# Mutating a minibinder against a SIR2-family deacetylase

A tryptophan sits on a helix of the target, close to a loop bearing serine, methionine and arginine. This site belongs to an NAD-dependent SIR2-family protein deacetylase from unclassified Lachnospiraceae, and the binder is a helical protein of 84 residues.

Target sequence: MNLDGYDMVLIGIGEEFEEAPDALEAYNKLSKDLEGKNYFIVSLCMDDVIYKSNLNQDRIVTPLGGRRKKQCPDACENALYDLDVEKCPICGKELIYNNILAENYIEQGYLPMWEKHKLWLTGTLNKSLYIMELGVSMRLPQVVRWPFERVAMLNNKAFFLRVNGKLPQINAELKEKGKGIGENSVKWLIEN

Starting binder: MSEEEREFREELKKIEEQFREIKPKFSEEDRKGLLRFFRRIRKSESFGEGVWMFMKSMGFAPEIEFSEEEKKEAGRRFIELLEE

Backbone model:
């Protein structure tokens, strides 16, 4: 894929990548395409495979959490723990992974990187921006789908790409500066 | 029925058919996510705007402008379709 002529690249990664057999290959292909580019990734995956790739971890936020930290089921003191801690030191309950499967999900784990993402987004003002949405479903449309469409609508120099095997339709207002591709995004990224 | 009412009914029917065509492509989690979103905003002043944004996001591209009440009616219809 050709990103020449764009100052910045915004990438959203969704559920088509979660536990996909070829996800790591696709991430590393994306890393090659992004070599030397100013990019930021918002990933909705919780399997942590993206963190095993060649992608720059200082440019990735996973707002749904994952398996790299634990929390108390009751979110005691909003505390996060390393994986070797088994029980909450406040209430004694078994610690669980810090992700949205937790009823009382602690967001403080991802918020520092989210602040970096927001600051990075302010830097897109008056810059040419390639927006790439890869395999994002309607499970939580307020996290990637709709915000990325809004960024595309607000930046006159933006191009919006949606790749999705089932839901490739794009916002009608982005028709002249965007494209939907009806293919599985893991496969599409490897092949394009 | 007025000409405006007929135009809305014809347009809504086309949007519903588009929704029915794409609905089998929604996973169970997609359906739950959309239902959670629509149910949350249904009683709010933003319901019509949220429904309109959803239709545009899905590429349904209504050929006429819906009134605020027409947007809400479409939203209630989408909830029914998701609950089927």
């Amino acid at each position: 894929m050709n990103l020449d002529g764009y100052d910045m690249v915004l990438i959203g990664i969704g559920e088509e990548f979660e536990e996909a057999p070829d996800a790591l290959e696709a991430y590393n292909k994306l890393s090659k395409d992004l070599e030397g580019k100013n990019y930021f990734i918002v990933s909705l995956c919780m399997d942590d495979v993206i963190y095993k790739s060649n992608l720059n971890q200082d440019r990735i936020v996973t707002p749904l959490g994952g398996r790299r930290k634990k929390q108390c089921p009751d979110a005691c003191e909003n505390a996060l723990y390393d994986l070797d801690v088994e029980k909450c030191p406040i209430c004694g309950k078994e610690l669980i992974y810090n992700n949205i499967l937790a009823e009382n999900y602690i967001e403080q784990g991802y918020l520092p990187m989210w602040e970096k993402h927001k600051l990075w987004l302010t830097g897109t003002l008056n810059k040419s921006l390639y927006i790439m949405e890869l395999g994002v479903s309607m499970r939580l449309p307020q996290v990637v789908r709709w915000p990325f469409e809004r960024v595309a609508m607000l930046n006159n120099k933006a191009f919006f790409l949606r790749v999705n095997g089932k839901l490739p339709q794009i916002n009608a207002e982005l028709k002249e500066k965007g494209k939907g591709i009806g293919e599985n995004s893991v496969k599409w990224l490897i092949e394009n | 029925m007025s000409e405006e009412e007929r135009e809305f009914r014809e347009e809504l029917k086309k949007i519903e058919e588009q929704f029915r065509e794409i609905k089998p492509k929604f996973s169970e989690e997609d359906r739950k996510g959309l239902l959670r979103f629509f149910r949350r905003i249904r009683k709010s002043e933003s319901f019509g705007e949220g429904v309109w944004m959803f239709m545009k996001s899905m590429g349904f591209a209504p050929e006429i402008e819906f009134s605020e009440e027409e947007k809400k009616e479409a939203g209630r219809r989408f909830i029914e379709l998701l609950e089927e």

All structures here are computed, as is every verdict on whether binding rises, falls or holds; nothing is measured. Each step mutates the template, meaning the best design so far, and is compared with it. Mutated residues always belong to the binder.

## Step 1: D30->I + F37->I

In helix 2, D30 hydrogen-bonds to the target's S137 and the backbone of M138 and R139, and rests against M138. F37 lies against the target's W146. What happens when both become isoleucine?

Result: Predicted binding is much weaker, and no reliable pose emerges. Isoleucine offers neither aspartate's hydrogen bonds nor phenylalanine's flat ring, so either loss could be responsible.

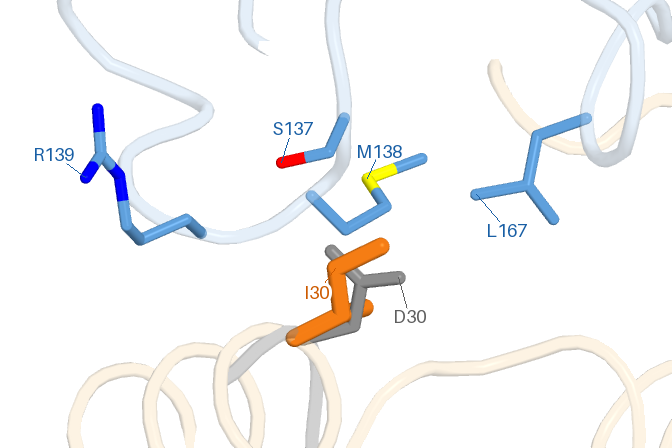
D30->I overlaid on the template's pose near target S137, M138 and R139, with the old side chain gray, the new one orange and target residues blue. The close-ups each come from a single predicted structure, whose polar contacts are dashed; the text follows the consensus of the predictions, so the two can differ.

## Step 2: M53->F

M53, in helix 3, touches the target's W146. How does an aromatic ring fare here?

Result: Predicted binding is stronger, and this design becomes the template. F53 meets the target's W146, R150 and M153, while binder L34 also reaches W146. A broad, rigid ring probably covers this surface better than a flexible methionine.

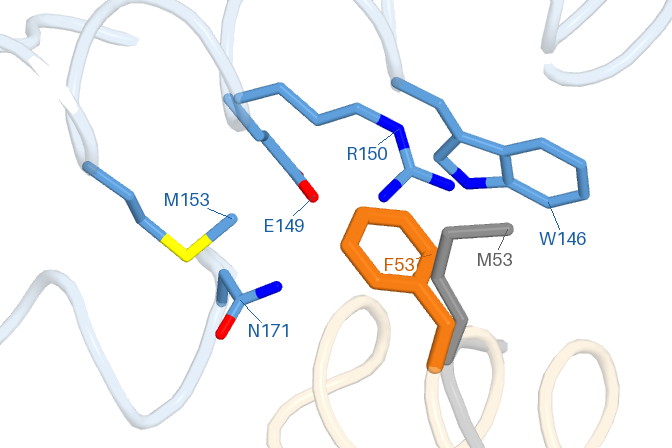
M53->F near target W146, R150 and M153.

## Step 3: D30->E + A61->R

D30 hydrogen-bonds to the target's S137 and M138 backbone, while A61, in a loop, only grazes target A172. What do longer side chains do?

Result: The pair weakens predicted binding and is dropped. E30 keeps the M138 bond and forms a salt bridge with target K166, and R61 leans on A172. However, the S137 bond disappears, as does one from binder R36 to the target's R139 backbone. Glutamate may be too long for this loop, though its effect is not separated from the arginine's.

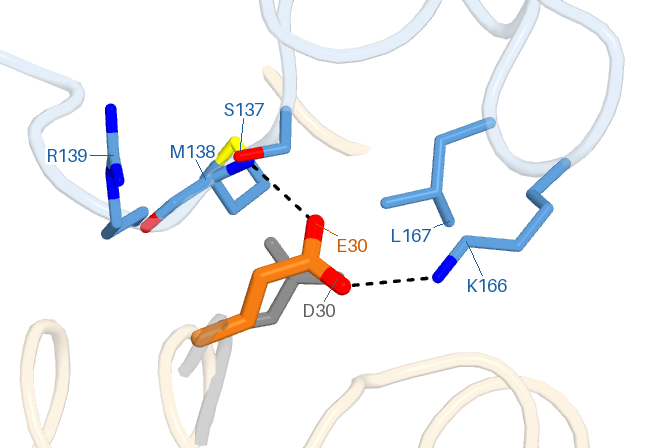
D30->E near target S137, M138, R139 and K166.

## Step 4: M58->K

M58, in helix 3, nestles against the target's M138. How does lysine compare?

Result: Binding is predicted to be far weaker, with no dependable placement of the binder. Lysine is similar in length, but probably brings a charge into a greasy contact near the target's positive R145.

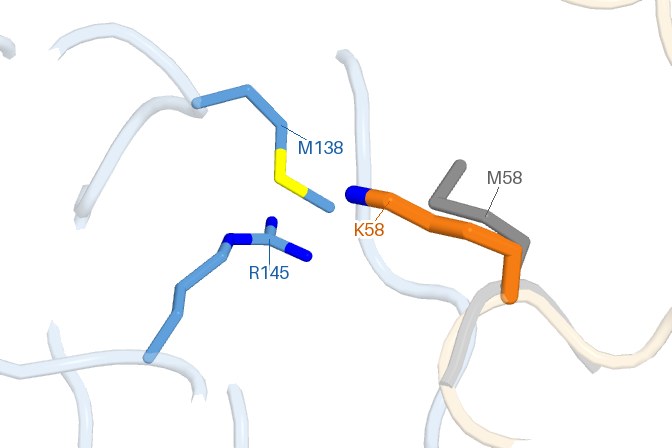
M58->K overlaid on the template's pose near target M138 and R145.

## Step 5: F26->N

F26, in the loop between helices 1 and 2, rests on the target's L167. What follows from making it small and polar?

Result: The model finds no convincing pose, and predicted binding is much weaker. Asparagine likely cannot replace the ring as a hydrophobic cover for leucine.

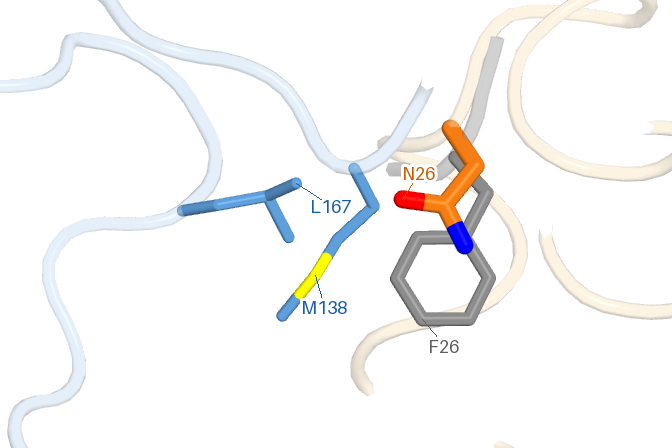
F26->N overlaid on the template's pose near target M138 and L167.

## Step 6: F53->S

F53 spans the target's W146, R150 and M153. What does serine do in its place?

Result: Predicted binding becomes much weaker. S53 makes no lasting target contact, and binder R36 loses its bond to the target's R139 backbone. Binder S57 gains a hydrogen bond to target E149, which apparently cannot offset the missing nonpolar surface.

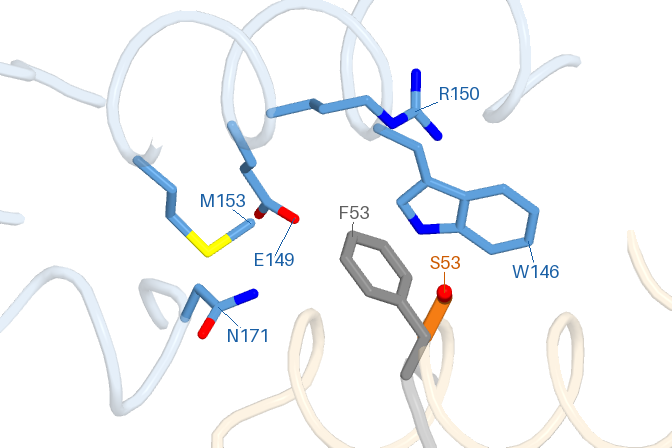
F53->S near target W146, R150 and M153.

## Step 7: K25->N

K25, in helix 1, only brushes the target's K166, L167 and Q169. What is the effect of a shorter, neutral side chain?

Result: The mutation strengthens predicted binding and joins the template. N25 lies against K166 and hydrogen-bonds to its backbone. That bond probably helps, as may removing a positive charge beside a target lysine.

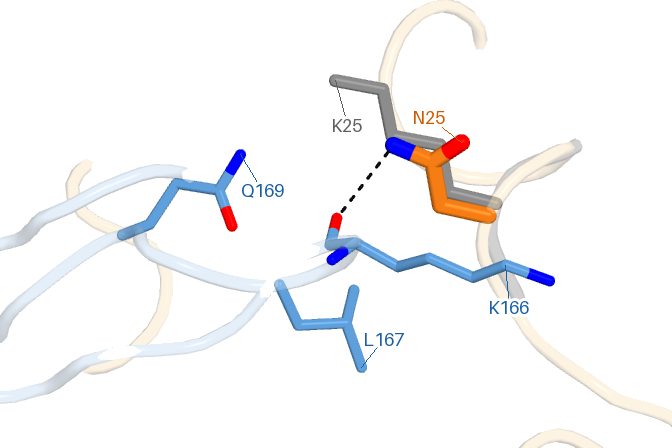
K25->N near target K166, L167 and Q169.

## Step 8: S57->I

S57, in helix 3, hydrogen-bonds to the target's W146. How does a branched hydrophobic residue fare?

Result: Much weaker binding is predicted, without a trustworthy pose. Isoleucine removes the hydroxyl and adds bulk, and either could disrupt a snug polar spot.

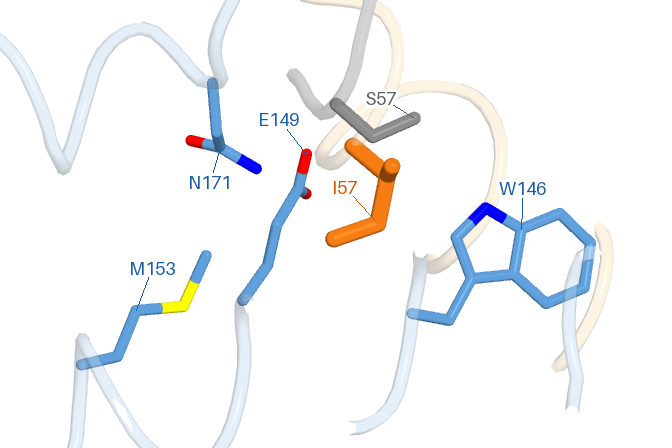
S57->I near target W146, E149 and N171.

## Step 9: F53->V

F53 still covers the target's W146, R150 and M153. What happens with valine?

Result: Predicted binding is weaker, though the drop is smaller than with serine. V53 touches only W146, and binder S57 again bonds to target E149. Together, the variants suggest that this position rewards nonpolar surface, with the large ring serving best.

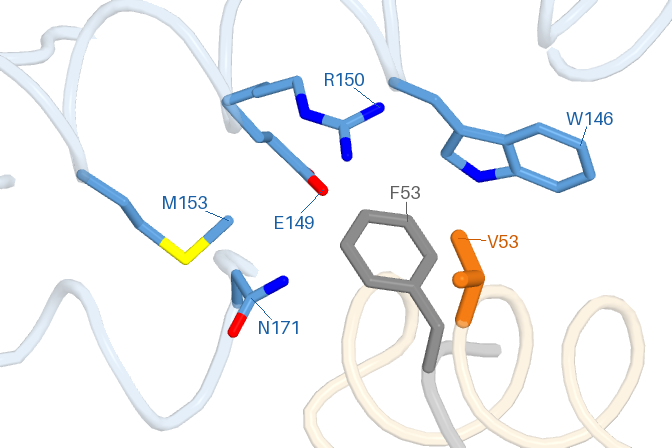
F53->V near target W146, R150 and M153.

## Step 10: M58->N

M58 sits against the target's M138. How does a polar but uncharged replacement behave?

Result: Again predicted binding is far weaker, and the pose is uncertain. Since asparagine is neutral, charge alone cannot explain this position's sensitivity. Losing methionine's nonpolar fit is a likelier common cause.

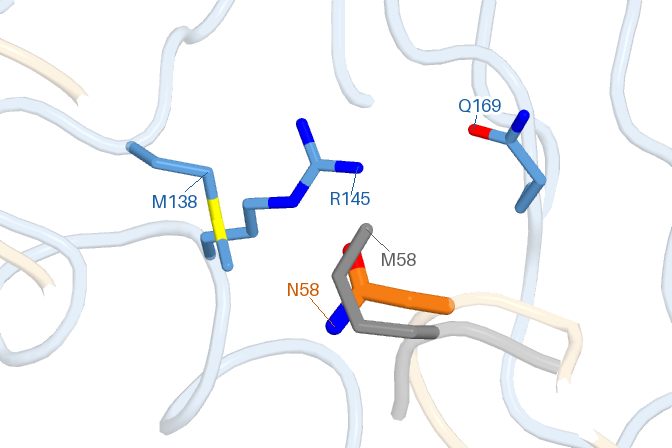
M58->N near target M138, R145 and Q169.

## Step 11: N25->F + D30->N

N25 touches the target's K166 and bonds to its backbone. D30 lies against target M138, bonding to S137 and the backbone of M138 and R139. What comes of a ring at one position and an amide at the other?

Result: No credible pose is found, and predicted binding is much weaker. Phenylalanine has no side-chain hydrogen bonds to offer, and asparagine may grip the loop less well than a carboxylate. The two effects cannot be separated.

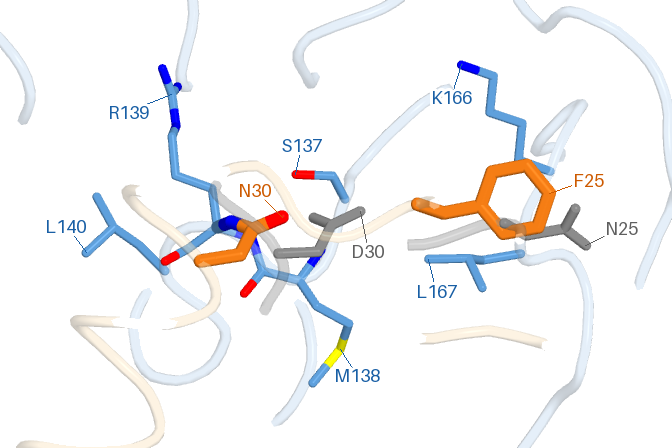
N25->F + D30->N near target S137, M138, R139 and K166.

## Step 12: S57->Y

S57 has its hydrogen bond to the target's W146. What if the hydroxyl is carried on an aromatic ring?

Result: Tyrosine makes predicted binding far weaker and leaves the binder without a settled pose. Taken with isoleucine, this suggests that space is tight and a hydroxyl alone is not enough.

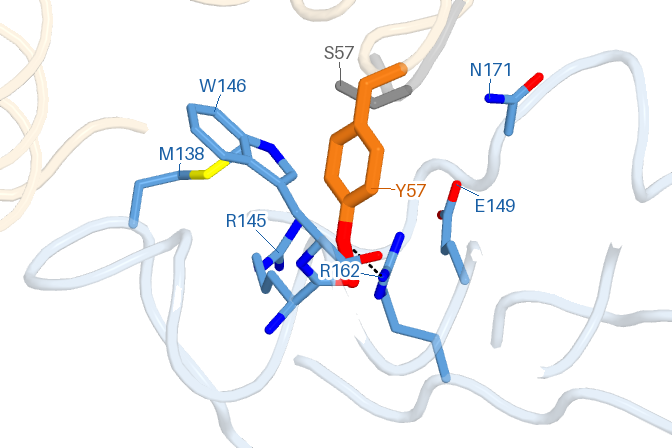
S57->Y near target R145, W146 and E149.

## Step 13: I22->N + N25->D

In helix 1, I22 rests on the target's Q169, and N25 contacts K166 and bonds to its backbone. What do an amide and an acid do here?

Result: Predicted binding is much weaker. N22 loses steady contact, and D25 touches K166 without the backbone bond. Binder S57 also loses its bond to target W146, although binder F26 and M58 gain contact with target M138 and Q169, respectively. Either mutation may loosen this edge of the interface.

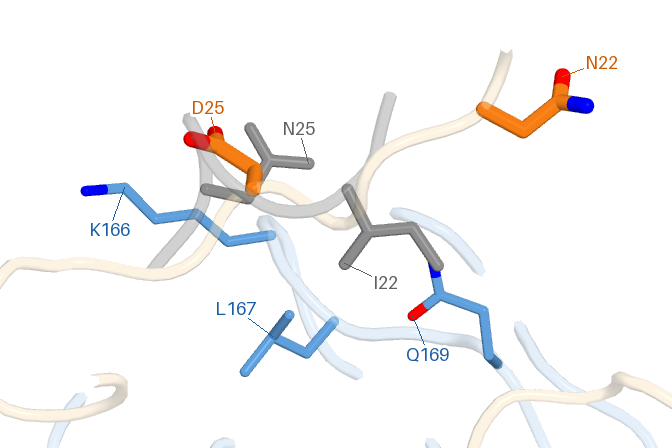
I22->N + N25->D near target K166, L167 and Q169.

## Step 14: K56->V

K56, in helix 3, forms a salt bridge with the target's E173 and a backbone-to-backbone hydrogen bond with A172. How does valine compare?

Result: Predicted binding is essentially unchanged, so the template keeps lysine. V56 retains the backbone bond and touches E173, and binder S57 gains a backbone bond to target N171. Binder L34 and F53 lose contact with target W146 and M153, respectively. The salt bridge appears replaceable.

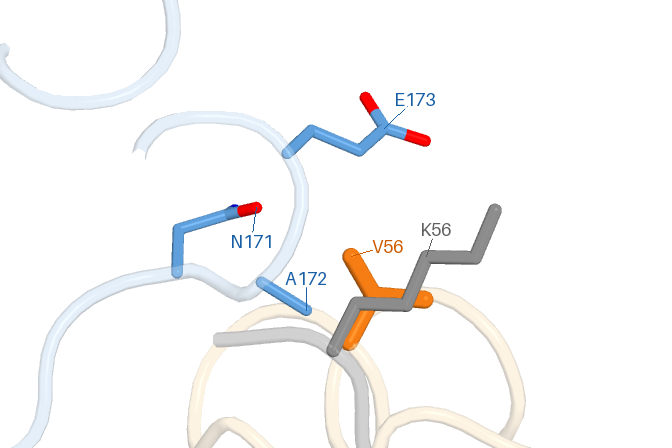
K56->V near target N171, A172 and E173.

## Step 15: G33->T

G33, in helix 2, scarcely reaches the target's M138 and R139. What does adding a side chain do?

Result: Stronger binding is predicted, and T33 enters the template. It hydrogen-bonds to the R139 backbone and fits against target R139 and P141. Binder R36 gives up its own bond to that backbone, and binder L34 leaves target M138 and W146. Threonine probably fills a gap with both polar and nonpolar contact, outweighing these losses.

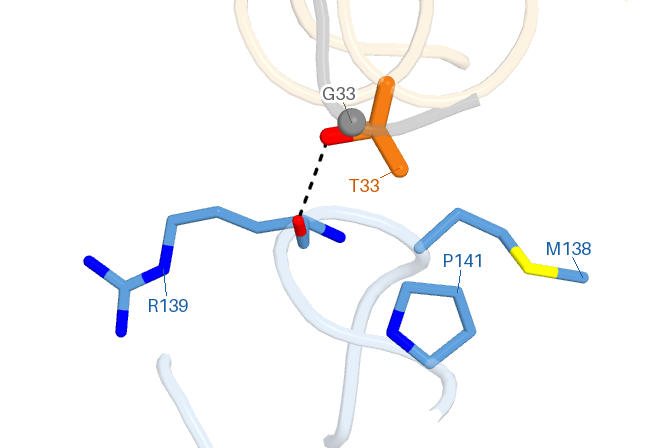
G33->T near target M138, R139 and P141.

## Step 16: M58->F

M58 lies against the target's M138. How does a larger hydrophobic residue fare?

Result: Predicted binding turns much weaker, and the binder cannot be placed reliably. Hydrophobicity alone seems insufficient, and the space may need methionine's slim, flexible shape.

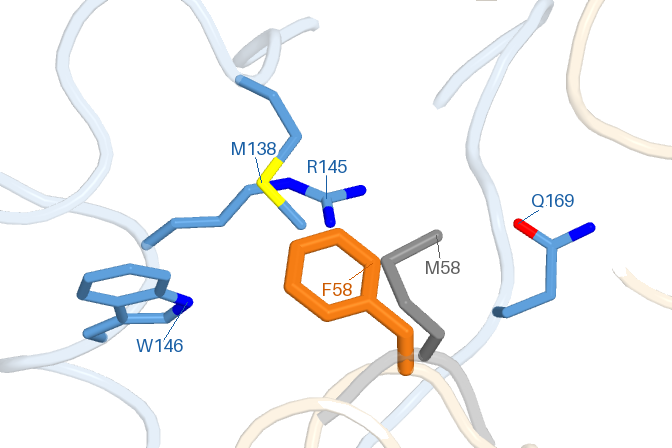
M58->F overlaid on the template's pose near target M138, R145 and W146.

## Step 17: W52->A + L81->I

Neither W52 in helix 3 nor L81 in helix 4 makes sustained contact with the target. What happens when both change?

Result: Predicted binding is stronger, and both mutations are carried forward. Neither new residue holds a target contact, so contacts do not explain the gain. The binder's own packing may change, but neither mutation can be credited alone.

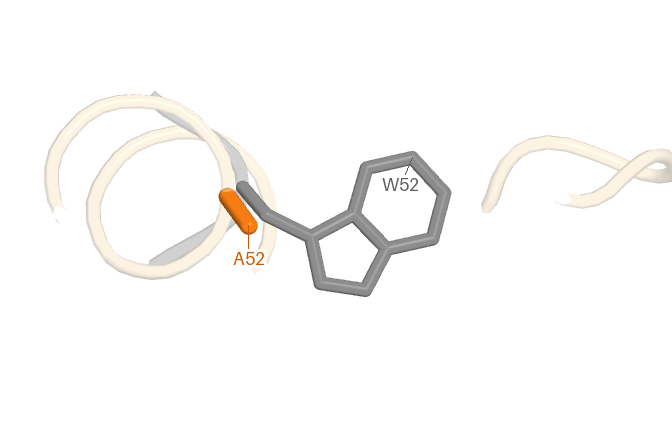
W52->A, with no target residue close enough to be drawn.

## Step 18: K56->N + M58->F

K56 bonds to the target's A172 through the backbone and both touches and forms a salt bridge with E173. M58 now only skims target M138, Q169 and I170. What does this pair do?

Result: Far weaker binding is predicted, and the template stands. N56 keeps only the backbone bond, while F58 presses on M138 and Q169. The ring is the likelier cause despite its contacts, since it was harmful alone in step 16, though N56 may contribute.

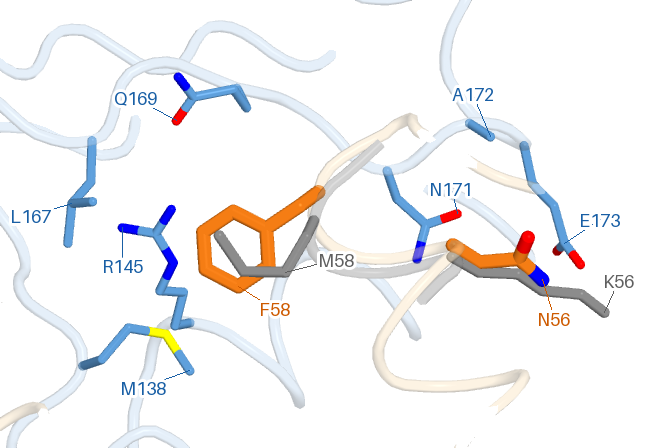
K56->N + M58->F near target M138, Q169, A172 and E173.

## What this target wants from a binder

The best design is the template from step 17, carrying K25->N + G33->T + W52->A + M53->F + L81->I. Its predicted binding is much stronger than the starting binder's, and its interface is modelled with confidence.

Final binder: MSEEEREFREELKKIEEQFREIKPNFSEEDRKTLLRFFRRIRKSESFGEGVAFFMKSMGFAPEIEFSEEEKKEAGRRFIEILEE

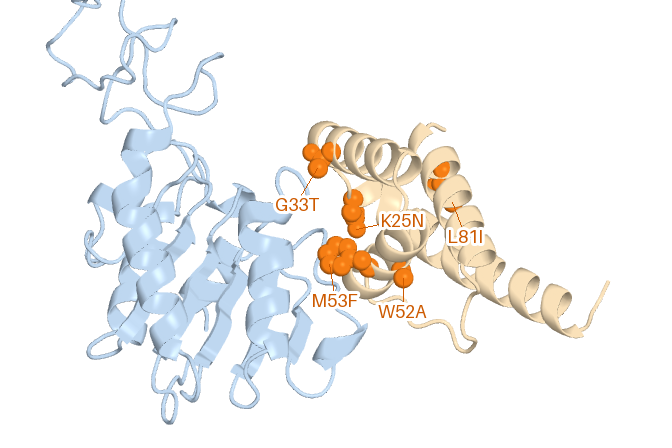
The final complex, with the target pale blue, the binder pale orange and side chains that differ from the start as orange spheres.

The predictions favor hydrophobic cover at two places. The target's W146 is met by binder F37 and F53, with a large ring preferred at 53. The target's L167 and Q169 are met by binder F26 and I22. Of these four positions, only 26 and 53 were mutated alone.

Along the target's loops, the predictions favor short polar side chains that reach the backbone: binder N25 for K166, T33 for R139, and D30 for M138 and R139 as well as S137. Every design that replaces D30 has weaker predicted binding, although each carries a second mutation. Binder E29 adds contact with target R139. Position 56 supplies a backbone bond to target A172 and accepts lysine or valine.

The predictions also favor keeping the small serine at binder position 57 and the flexible methionine at 58, even though neither makes a firm contact in the final model. The changes to avoid are bulk at 57, a charged, polar or aromatic residue at 58, and a small polar residue at 26 or 53.